Scientist: The target is the protein component of ribonuclease P from Micrococcaceae, part of the enzyme that trims precursor tRNAs. The binder is a helical minibinder of 88 residues.

Target sequence: MNLRSVMLPAANRLRASSEFSNTVRSGVRSGRRNLVLYALVEPSGVAEKTSLPSRVGFIVAKSVGNAVVRNLVKRRLRSLAASTVLQYPFGLRIVVRALPLAATSSWQELQNDYEAGFRASLSKIPETVFAEYREGANE

Starting design: MTREEAFEFLRRAFLLLRREAREAGDRRAYRAAEYFLEMLQEYHEDPTEETKDEVENDFFEAYILNKDPNLKELMERARKVFEEYLSQ

Predicted starting complex, target first:
């Protein structure tokens, strides 16, 4: 199975409305031509010392296109996010908002913007905080 | 809150949001509210995973596009009601 066909697991989908709004308001914002990416690191619970699974949520603007187009864009973004949660399984909360250009962009163009946006957001998160949530470090 | 009560609250909140966006000349916020109202009706009548995903998408687009500070508290209440509504 290649990465394009990997589905984002249900446990890694951001669905709570409070977490959506908090991520958009407080997360590190990175704007690209095809999308805007917001990322933040979950604060650790002091008493529990537990890490939540990384979760990704999606908003596809209605201006992107009709339902068929918007569903295609959302599926592509979910596939890209699946690799993110494999690499960073805990502690990240991400919201990806697709912009109108995403409707006509190739898979490669969308992938380039997603990865650049994610990398830019990570570069703004303090390394000491982020290192605690890196794959394999928190098991 | 019952499913019908949550639906009616959300409908009324977004009718107000749409009206205020029109009065402010904010076409993007106006259209986002319109899309949510249409999708809210569709989800209410036919709650599938597809209609649930669409109504969630439309809610958050309208939520992040709202620029009216006088509606901030209403929109936070709407967010909580929406979360409860979708759980039913």
């Amino acid at each position: 199975m290649n990465l394009r066909s990997v589905m984002l697991p249900a446990a890694n989908r951001l669905r709570a409305s409070s977490e959506f709004s908090n991520t958009v308001r407080s997360g590190v914002r990175s704007g690209r031509r095809n999308l805007v990416l917001y990322a933040l690191v979950e604060p650790s619970g002091v008493a529990e010392k537990t890490s939540l699974p990384s979760r990704v949520g999606f908003i596809v603007a209605k201006s992107v296109g009709n339902a068929v187009v918007r569903n295609l864009v959302k599926r592509r973004l979910r596939s890209l996010a699946a690799s993110t949660v494999l690499q960073y399984p805990f502690g990240l909360r991400i919201v990806v908002r697709a912009l109108p250009l995403a409707a006509t962009s190739s898979w490669q163009e969308l992938q380039n913007d997603y990865e650049a946006g994610f990398r830019a957001s990570l570069s703004k998160i303090p390394e000491t905080v982020f290192a605690e949530y890196r794959e394999g470090a928190n098991e | 809150m019952t499913r019908e009560e949550a639906f009616e609250f959300l409908r009324r909140a977004f009718l107000l949001l749409r009206r205020e966006a029109r009065e402010a000349g904010d076409r993007r916020a106006y259209r986002a509210a319109e899309y949510f109202l249409e999708m809210l009706q569709e989800y209410h009548e036919d709650p599938t995973e597809e209609t649930k995903d669409e109504v969630e998408n439309d809610f958050f687009e309208a939520y992040i596009l709202n620029k009216d500070p006088n509606l901030k508290e209403l929109m936070e209440r709407a967010r909580k009601v929406f979360e409860e509504y979708l759980s039913q």

Where on the target is the site?

Colleague: It runs from a helix bearing S17, F20, S21, V24 and R25, across strand residues I59 and R97, to the V60–S63 stretch and nearby R70. Every structure and outcome here is computed, not measured.

Scientist: Each variant is compared with the working design, meaning the best so far. Should the binder substitution E54->D go into affinity maturation?

Colleague: Yes, it is predicted to boost binding greatly, and it enters the working design. Binder E54, on helix 3, forms salt bridges with target K62 and R70, whereas the shorter aspartate pairs with R70 and K74. Binder D58 trades its salt bridge to target K62 for a backbone hydrogen bond, and binder Y35 and E61 reach target S63. The shorter acid may let this whole region settle better.

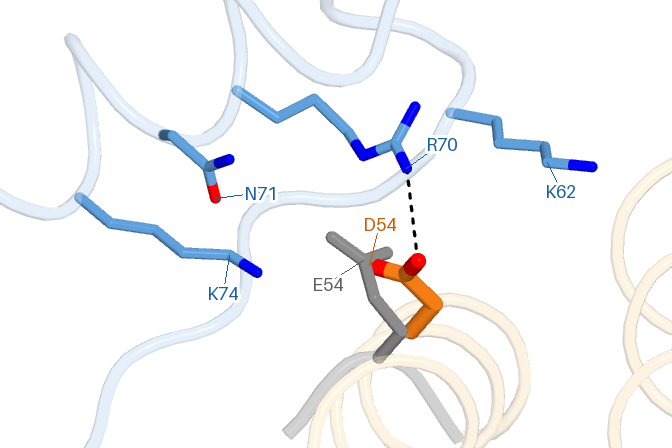
E54->D is shown with the old side chain in gray, the new one in orange, and target K62, R70, N71 and K74 in blue. Dashes in these pictures mark polar contacts in a single prediction; the discussion ignores those that don't recur across predictions.

Scientist: How does E76->K change affinity?

Colleague: Predicted affinity falls sharply. Binder E76, on helix 4, forms a salt bridge with target R25, while lysine finds no lasting partner. A positive charge probably sits poorly opposite that arginine, so E76 stays.

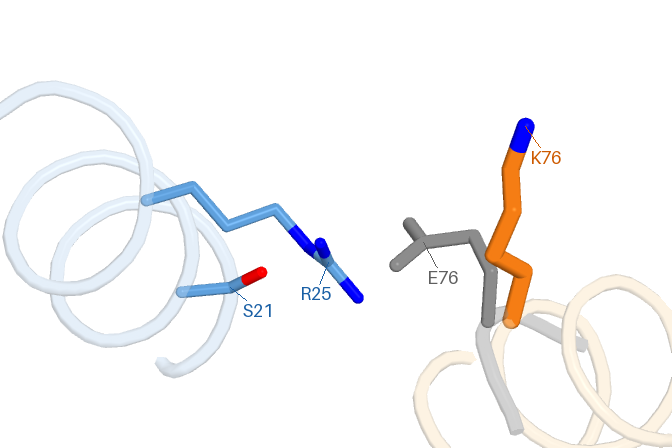
E76->K is shown with target S21 and R25.

Scientist: Tell me whether I64->T with R79->L improves affinity.

Colleague: No, computed affinity drops steeply. On binder helix 3, threonine still lies against target V24 and R97 but offers less nonpolar surface than isoleucine. On helix 4, leucine touches target S17 but loses arginine's hydrogen bond to it and the contact with S18. Binder D54 also loses target K74. Either substitution could be responsible.

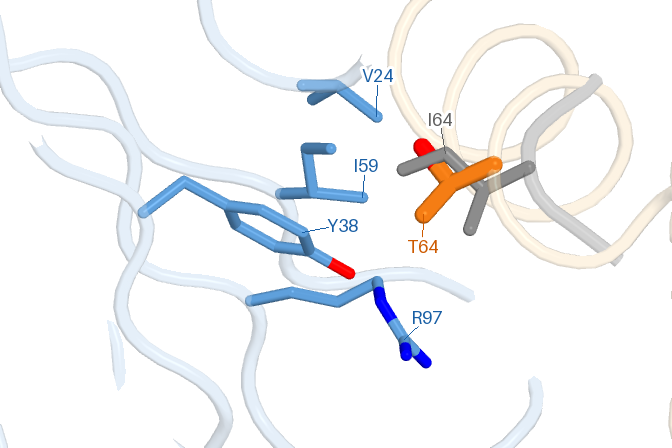
I64->T is shown with target V24, Y38, I59 and R97.

Scientist: Is N57->Q harmful or helpful?

Colleague: Very harmful, according to the prediction. Binder N57, on helix 3, rests against target V60 and hydrogen-bonds to its backbone. Glutamine does the same and also touches target I59, so the contacts don't explain the loss. Its extra length may be hard to accommodate.

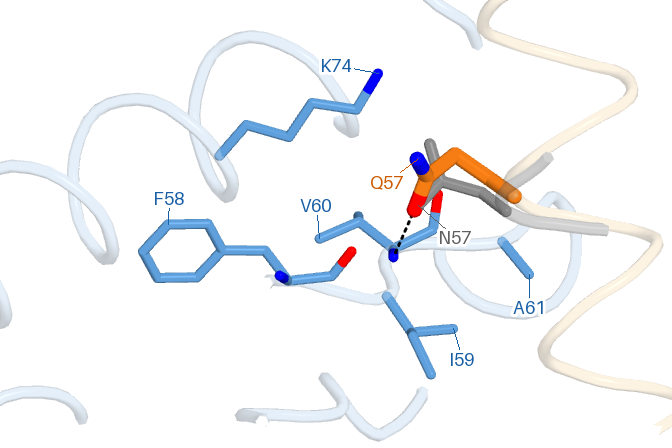
N57->Q is shown with target F58, I59, V60 and A61.

Scientist: What do N57->V and F60->N together do to affinity?

Colleague: They are predicted to lower it greatly, and the binder can no longer be placed reliably. Valine's side chain cannot make asparagine's hydrogen bond to the target backbone. Replacing binder F60, also on helix 3, removes a ring that covers target S17, F20 and I59. Both losses are plausible causes.

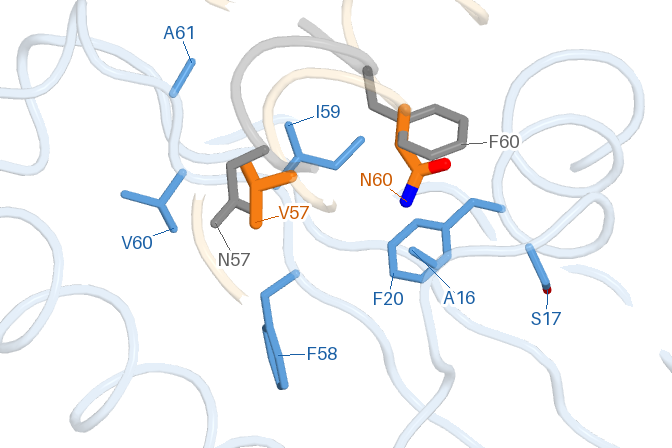
N57->V and F60->N are shown with target S17, F20, I59 and V60.

Scientist: Should D58->T be carried forward?

Colleague: No, it is expected to undermine binding severely. Binder D58, on helix 3, lies against target K62 and hydrogen-bonds to its backbone. With threonine, the modelled complex is too uncertain to read. A branched, neutral side chain may be unable to reproduce that bond's geometry.

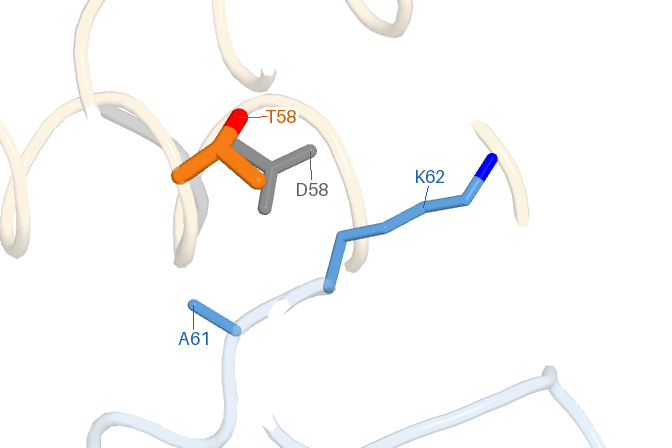
D58->T is shown with target A61 and K62.

Scientist: How does E61->N with E76->Q change affinity?

Colleague: The prediction is a large drop, with no dependable binding arrangement. Binder E61, on helix 3, touches target A61, hydrogen-bonds to S63 and pairs with R97, while binder E76 pairs with target R25. Neutral amides cannot form those salt bridges, which may explain the result, though the substitutions' effects can't be separated.

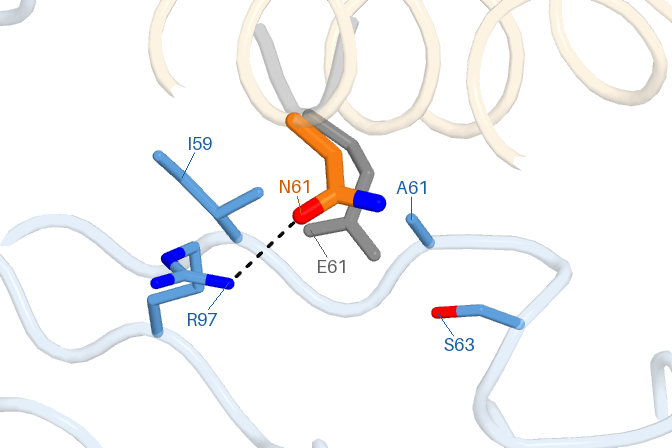
E61->N is shown with target I59, A61, S63 and R97.

Scientist: Does Y35->R with D58->E improve affinity?

Colleague: No, modelled affinity is much lower. Binder Y35, on helix 2, leans on target K62 and S63, which arginine only grazes, perhaps repelled by the lysine. Glutamate preserves the contacts of binder D58, and binder D54 shifts from target K74 to K62. Losing the ring is a plausible cause, but the longer acid could also contribute.

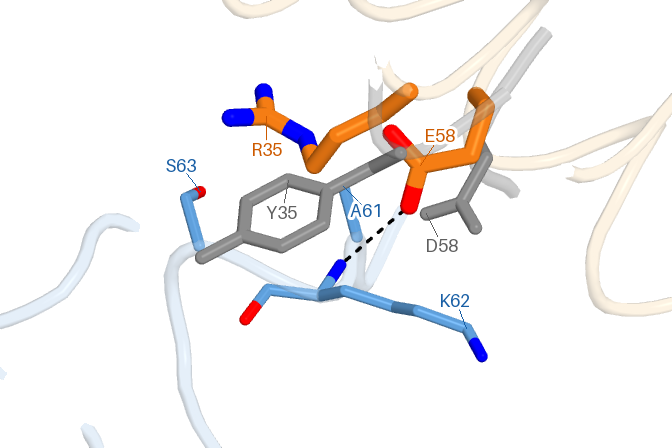
Y35->R and D58->E are shown with target A61, K62 and S63.

Scientist: Is M39->S with Y63->W harmful or helpful?

Colleague: Helpful, the prediction suggests, and both join E54->D in the working design. Binder position 39, on helix 2, only brushes target K62 either way. On helix 3, tryptophan gives up tyrosine's hydrogen bond to target R25 but keeps S21 and extends to V24. Binder R79 gains a hydrogen bond to target S21, while binder D54 loses target K74. The broader ring may bury more surface, although neither substitution is assessed alone.

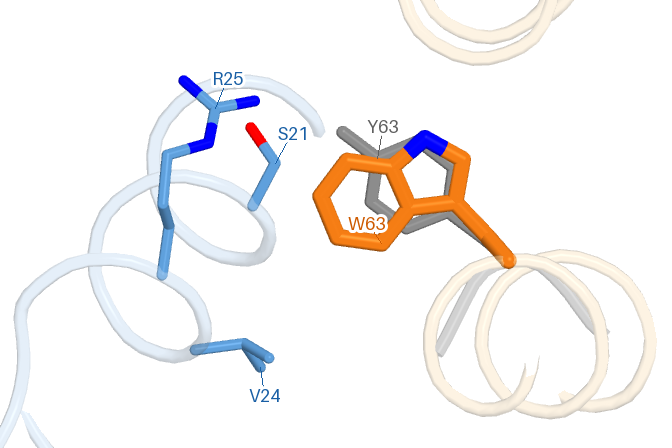
Y63->W is shown with target S21, V24 and R25.

Scientist: What do E61->D and I64->V do to affinity?

Colleague: They lower it in the prediction. Aspartate retains glutamate's contacts with target A61, S63 and R97, and valine retains isoleucine's with target V24 and R97. No lost contact accounts for this, though the shorter side chains may fit less snugly.

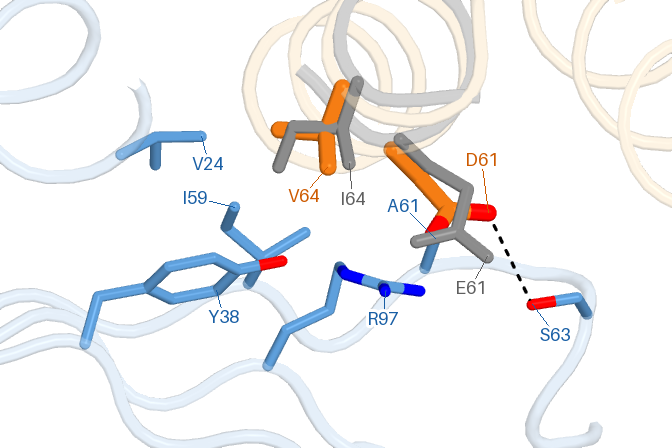
E61->D and I64->V are shown with target V24, A61, S63 and R97.

Scientist: Should E38->Q go into affinity maturation?

Colleague: It's optional, as predicted binding is about the same. Binder E38, on helix 2, forms a salt bridge with target K62, which glutamine hardly reaches. That bridge seems dispensable, perhaps because other binder acids lie nearby. The working design keeps E38.

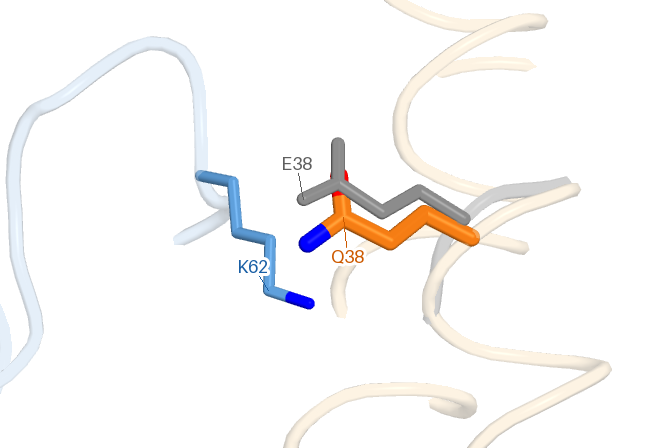
E38->Q is shown with target K62.

Scientist: How does D58->W with E76->Q change affinity?

Colleague: Computed affinity falls a long way, and the binder's placement becomes uncertain. A bulky ring replaces the small acid that bonds to the backbone of target K62, and glutamine removes the charge facing target R25. Either might disrupt the interface.

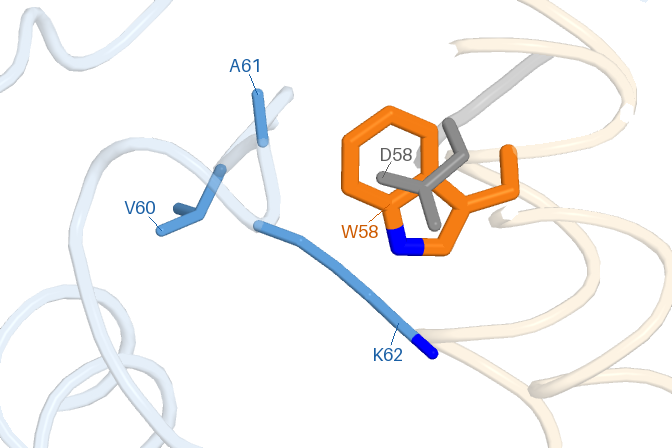
D58->W is shown with target V60, A61 and K62.

Scientist: Tell me whether E61->S improves affinity.

Colleague: No, predicted affinity drops. Serine only skims target I59 and A61, losing glutamate's salt bridge to R97 and hydrogen bond to S63. This binder position appears to benefit from both reach and negative charge.

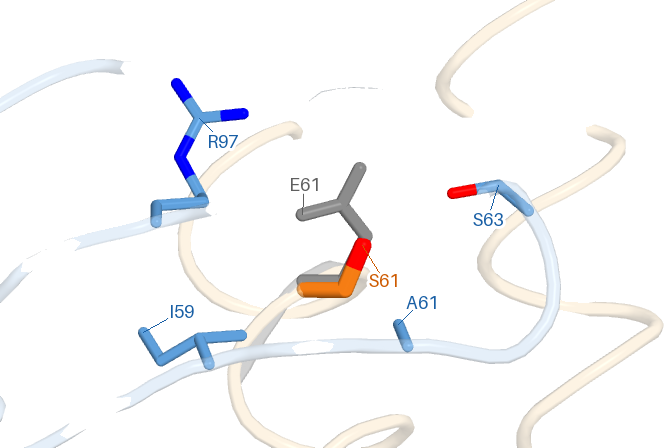
E61->S is shown with target I59, A61, S63 and R97.

Scientist: Is N57->S with F60->V harmful or helpful?

Colleague: Harmful, as modelled. Serine preserves asparagine's contacts, including the bond to the backbone of target V60. Valine reaches only target I59, whereas phenylalanine also covers S17, F20 and S21. Binder E38, E61 and R79 lose polar contacts too, although binder D54 regains target K74. The missing ring is a likely cause, but serine can't be cleared.

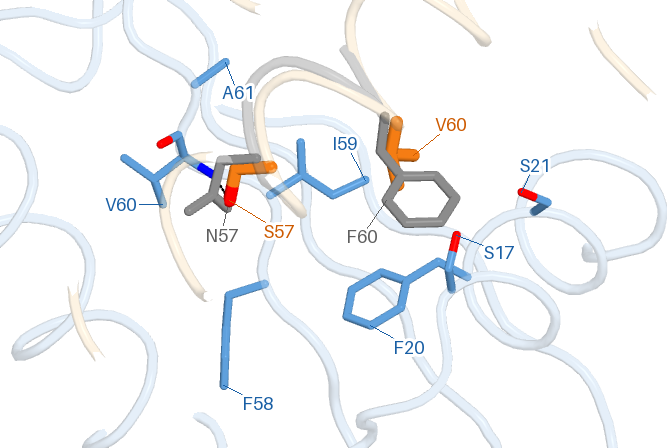
N57->S and F60->V are shown with target S17, F20, S21, I59 and V60.

Scientist: What do D58->N and F60->L do to affinity?

Colleague: They are expected to lower it. Asparagine keeps aspartate's backbone bond to target K62 but lacks its charge. Leucine holds target F20 and I59 while losing S17 and S21. The links from binder E38 to target K62 and binder R79 to target S21 weaken as well, losing a salt bridge and a hydrogen bond respectively. Less charge, less coverage or both could matter.

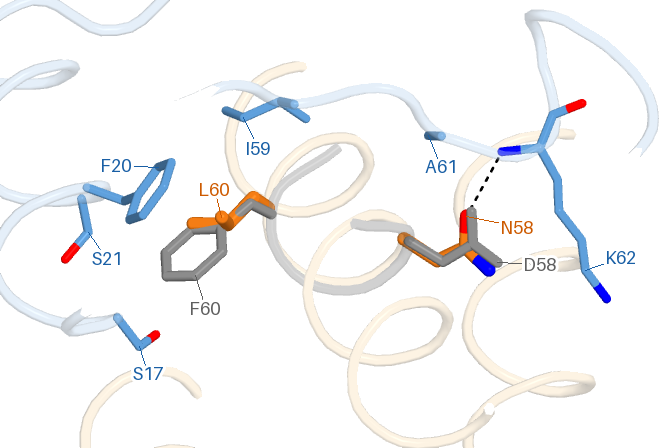
D58->N and F60->L are shown with target S17, F20, S21, I59 and K62.

Scientist: Should E56->F be carried forward?

Colleague: Yes, it is predicted to boost binding, so it joins the working design. Binder E56, on helix 3, pairs with target R15 in the starting design but has no stable partner by this stage. Phenylalanine settles against target S17 and F20, probably extending the nonpolar patch around binder F60.

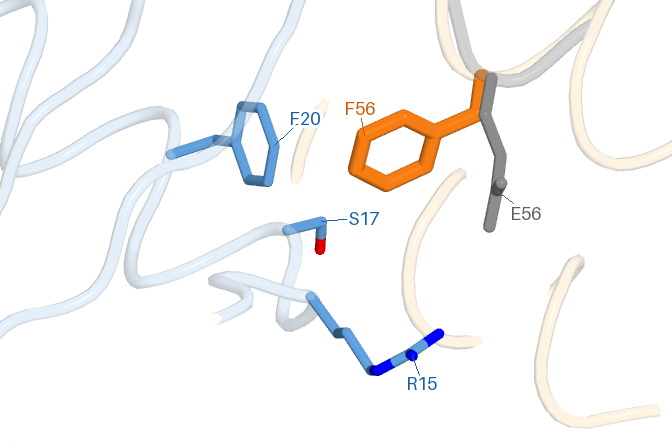
E56->F is shown with target R15, S17 and F20.

Scientist: How does D53->N change affinity?

Colleague: Predicted affinity is essentially unchanged. Binder D53, on helix 3, forms a salt bridge with target K74, while asparagine makes no persistent contact. The bridge apparently adds little, and the working design keeps D53.

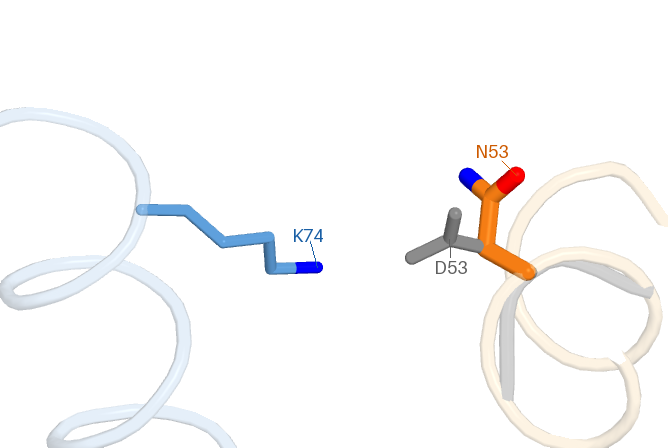
D53->N is shown with target K74.

Scientist: Which design is best overall?

Colleague: The one carrying M39->S, E54->D, E56->F and Y63->W. It is predicted to bind far better than the start, with a confidently modelled interface.

Final design: MTREEAFEFLRRAFLLLRREAREAGDRRAYRAAEYFLESLQEYHEDPTEETKDDVFNDFFEAWILNKDPNLKELMERARKVFEEYLSQ

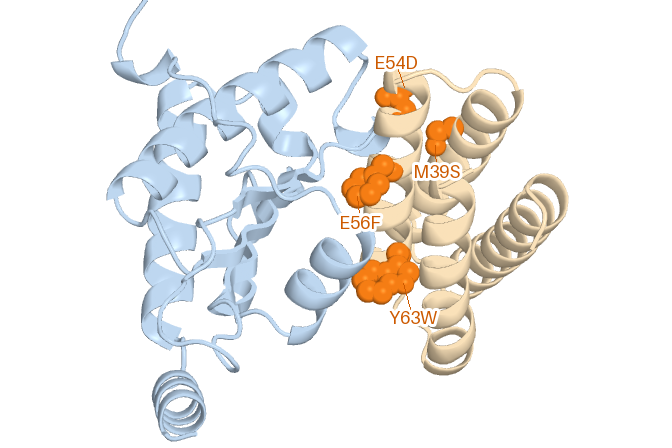
The final complex is shown with the target in pale blue, the binder in pale orange, and side chains that differ from the start as orange spheres.

Scientist: So what does this target want from a binder?

Colleague: The predictions favor an interface carried mainly by binder helix 3. Aromatic F56 and F60 cover the patch around target F20, while binder W63 and I64 meet target V24. Compact polar side chains suit the neighboring stretch, with binder N57 and D58 bonding to the backbone of target V60 and K62. Acids face the arginines: short binder D54 at target R70, longer E61 at target R97, and E76 from helix 4 at target R25. Binder Y35 and R79 support the edges, though the evidence for them, as for F60, W63 and I64, comes from paired substitutions.

The predictions argue against reversing the charge at binder position 76, lengthening 57, putting threonine at 58, or shrinking 60, 61 and 64. They also value salt bridges unequally, since those from binder E38 and D53 can each go with little change in expected affinity.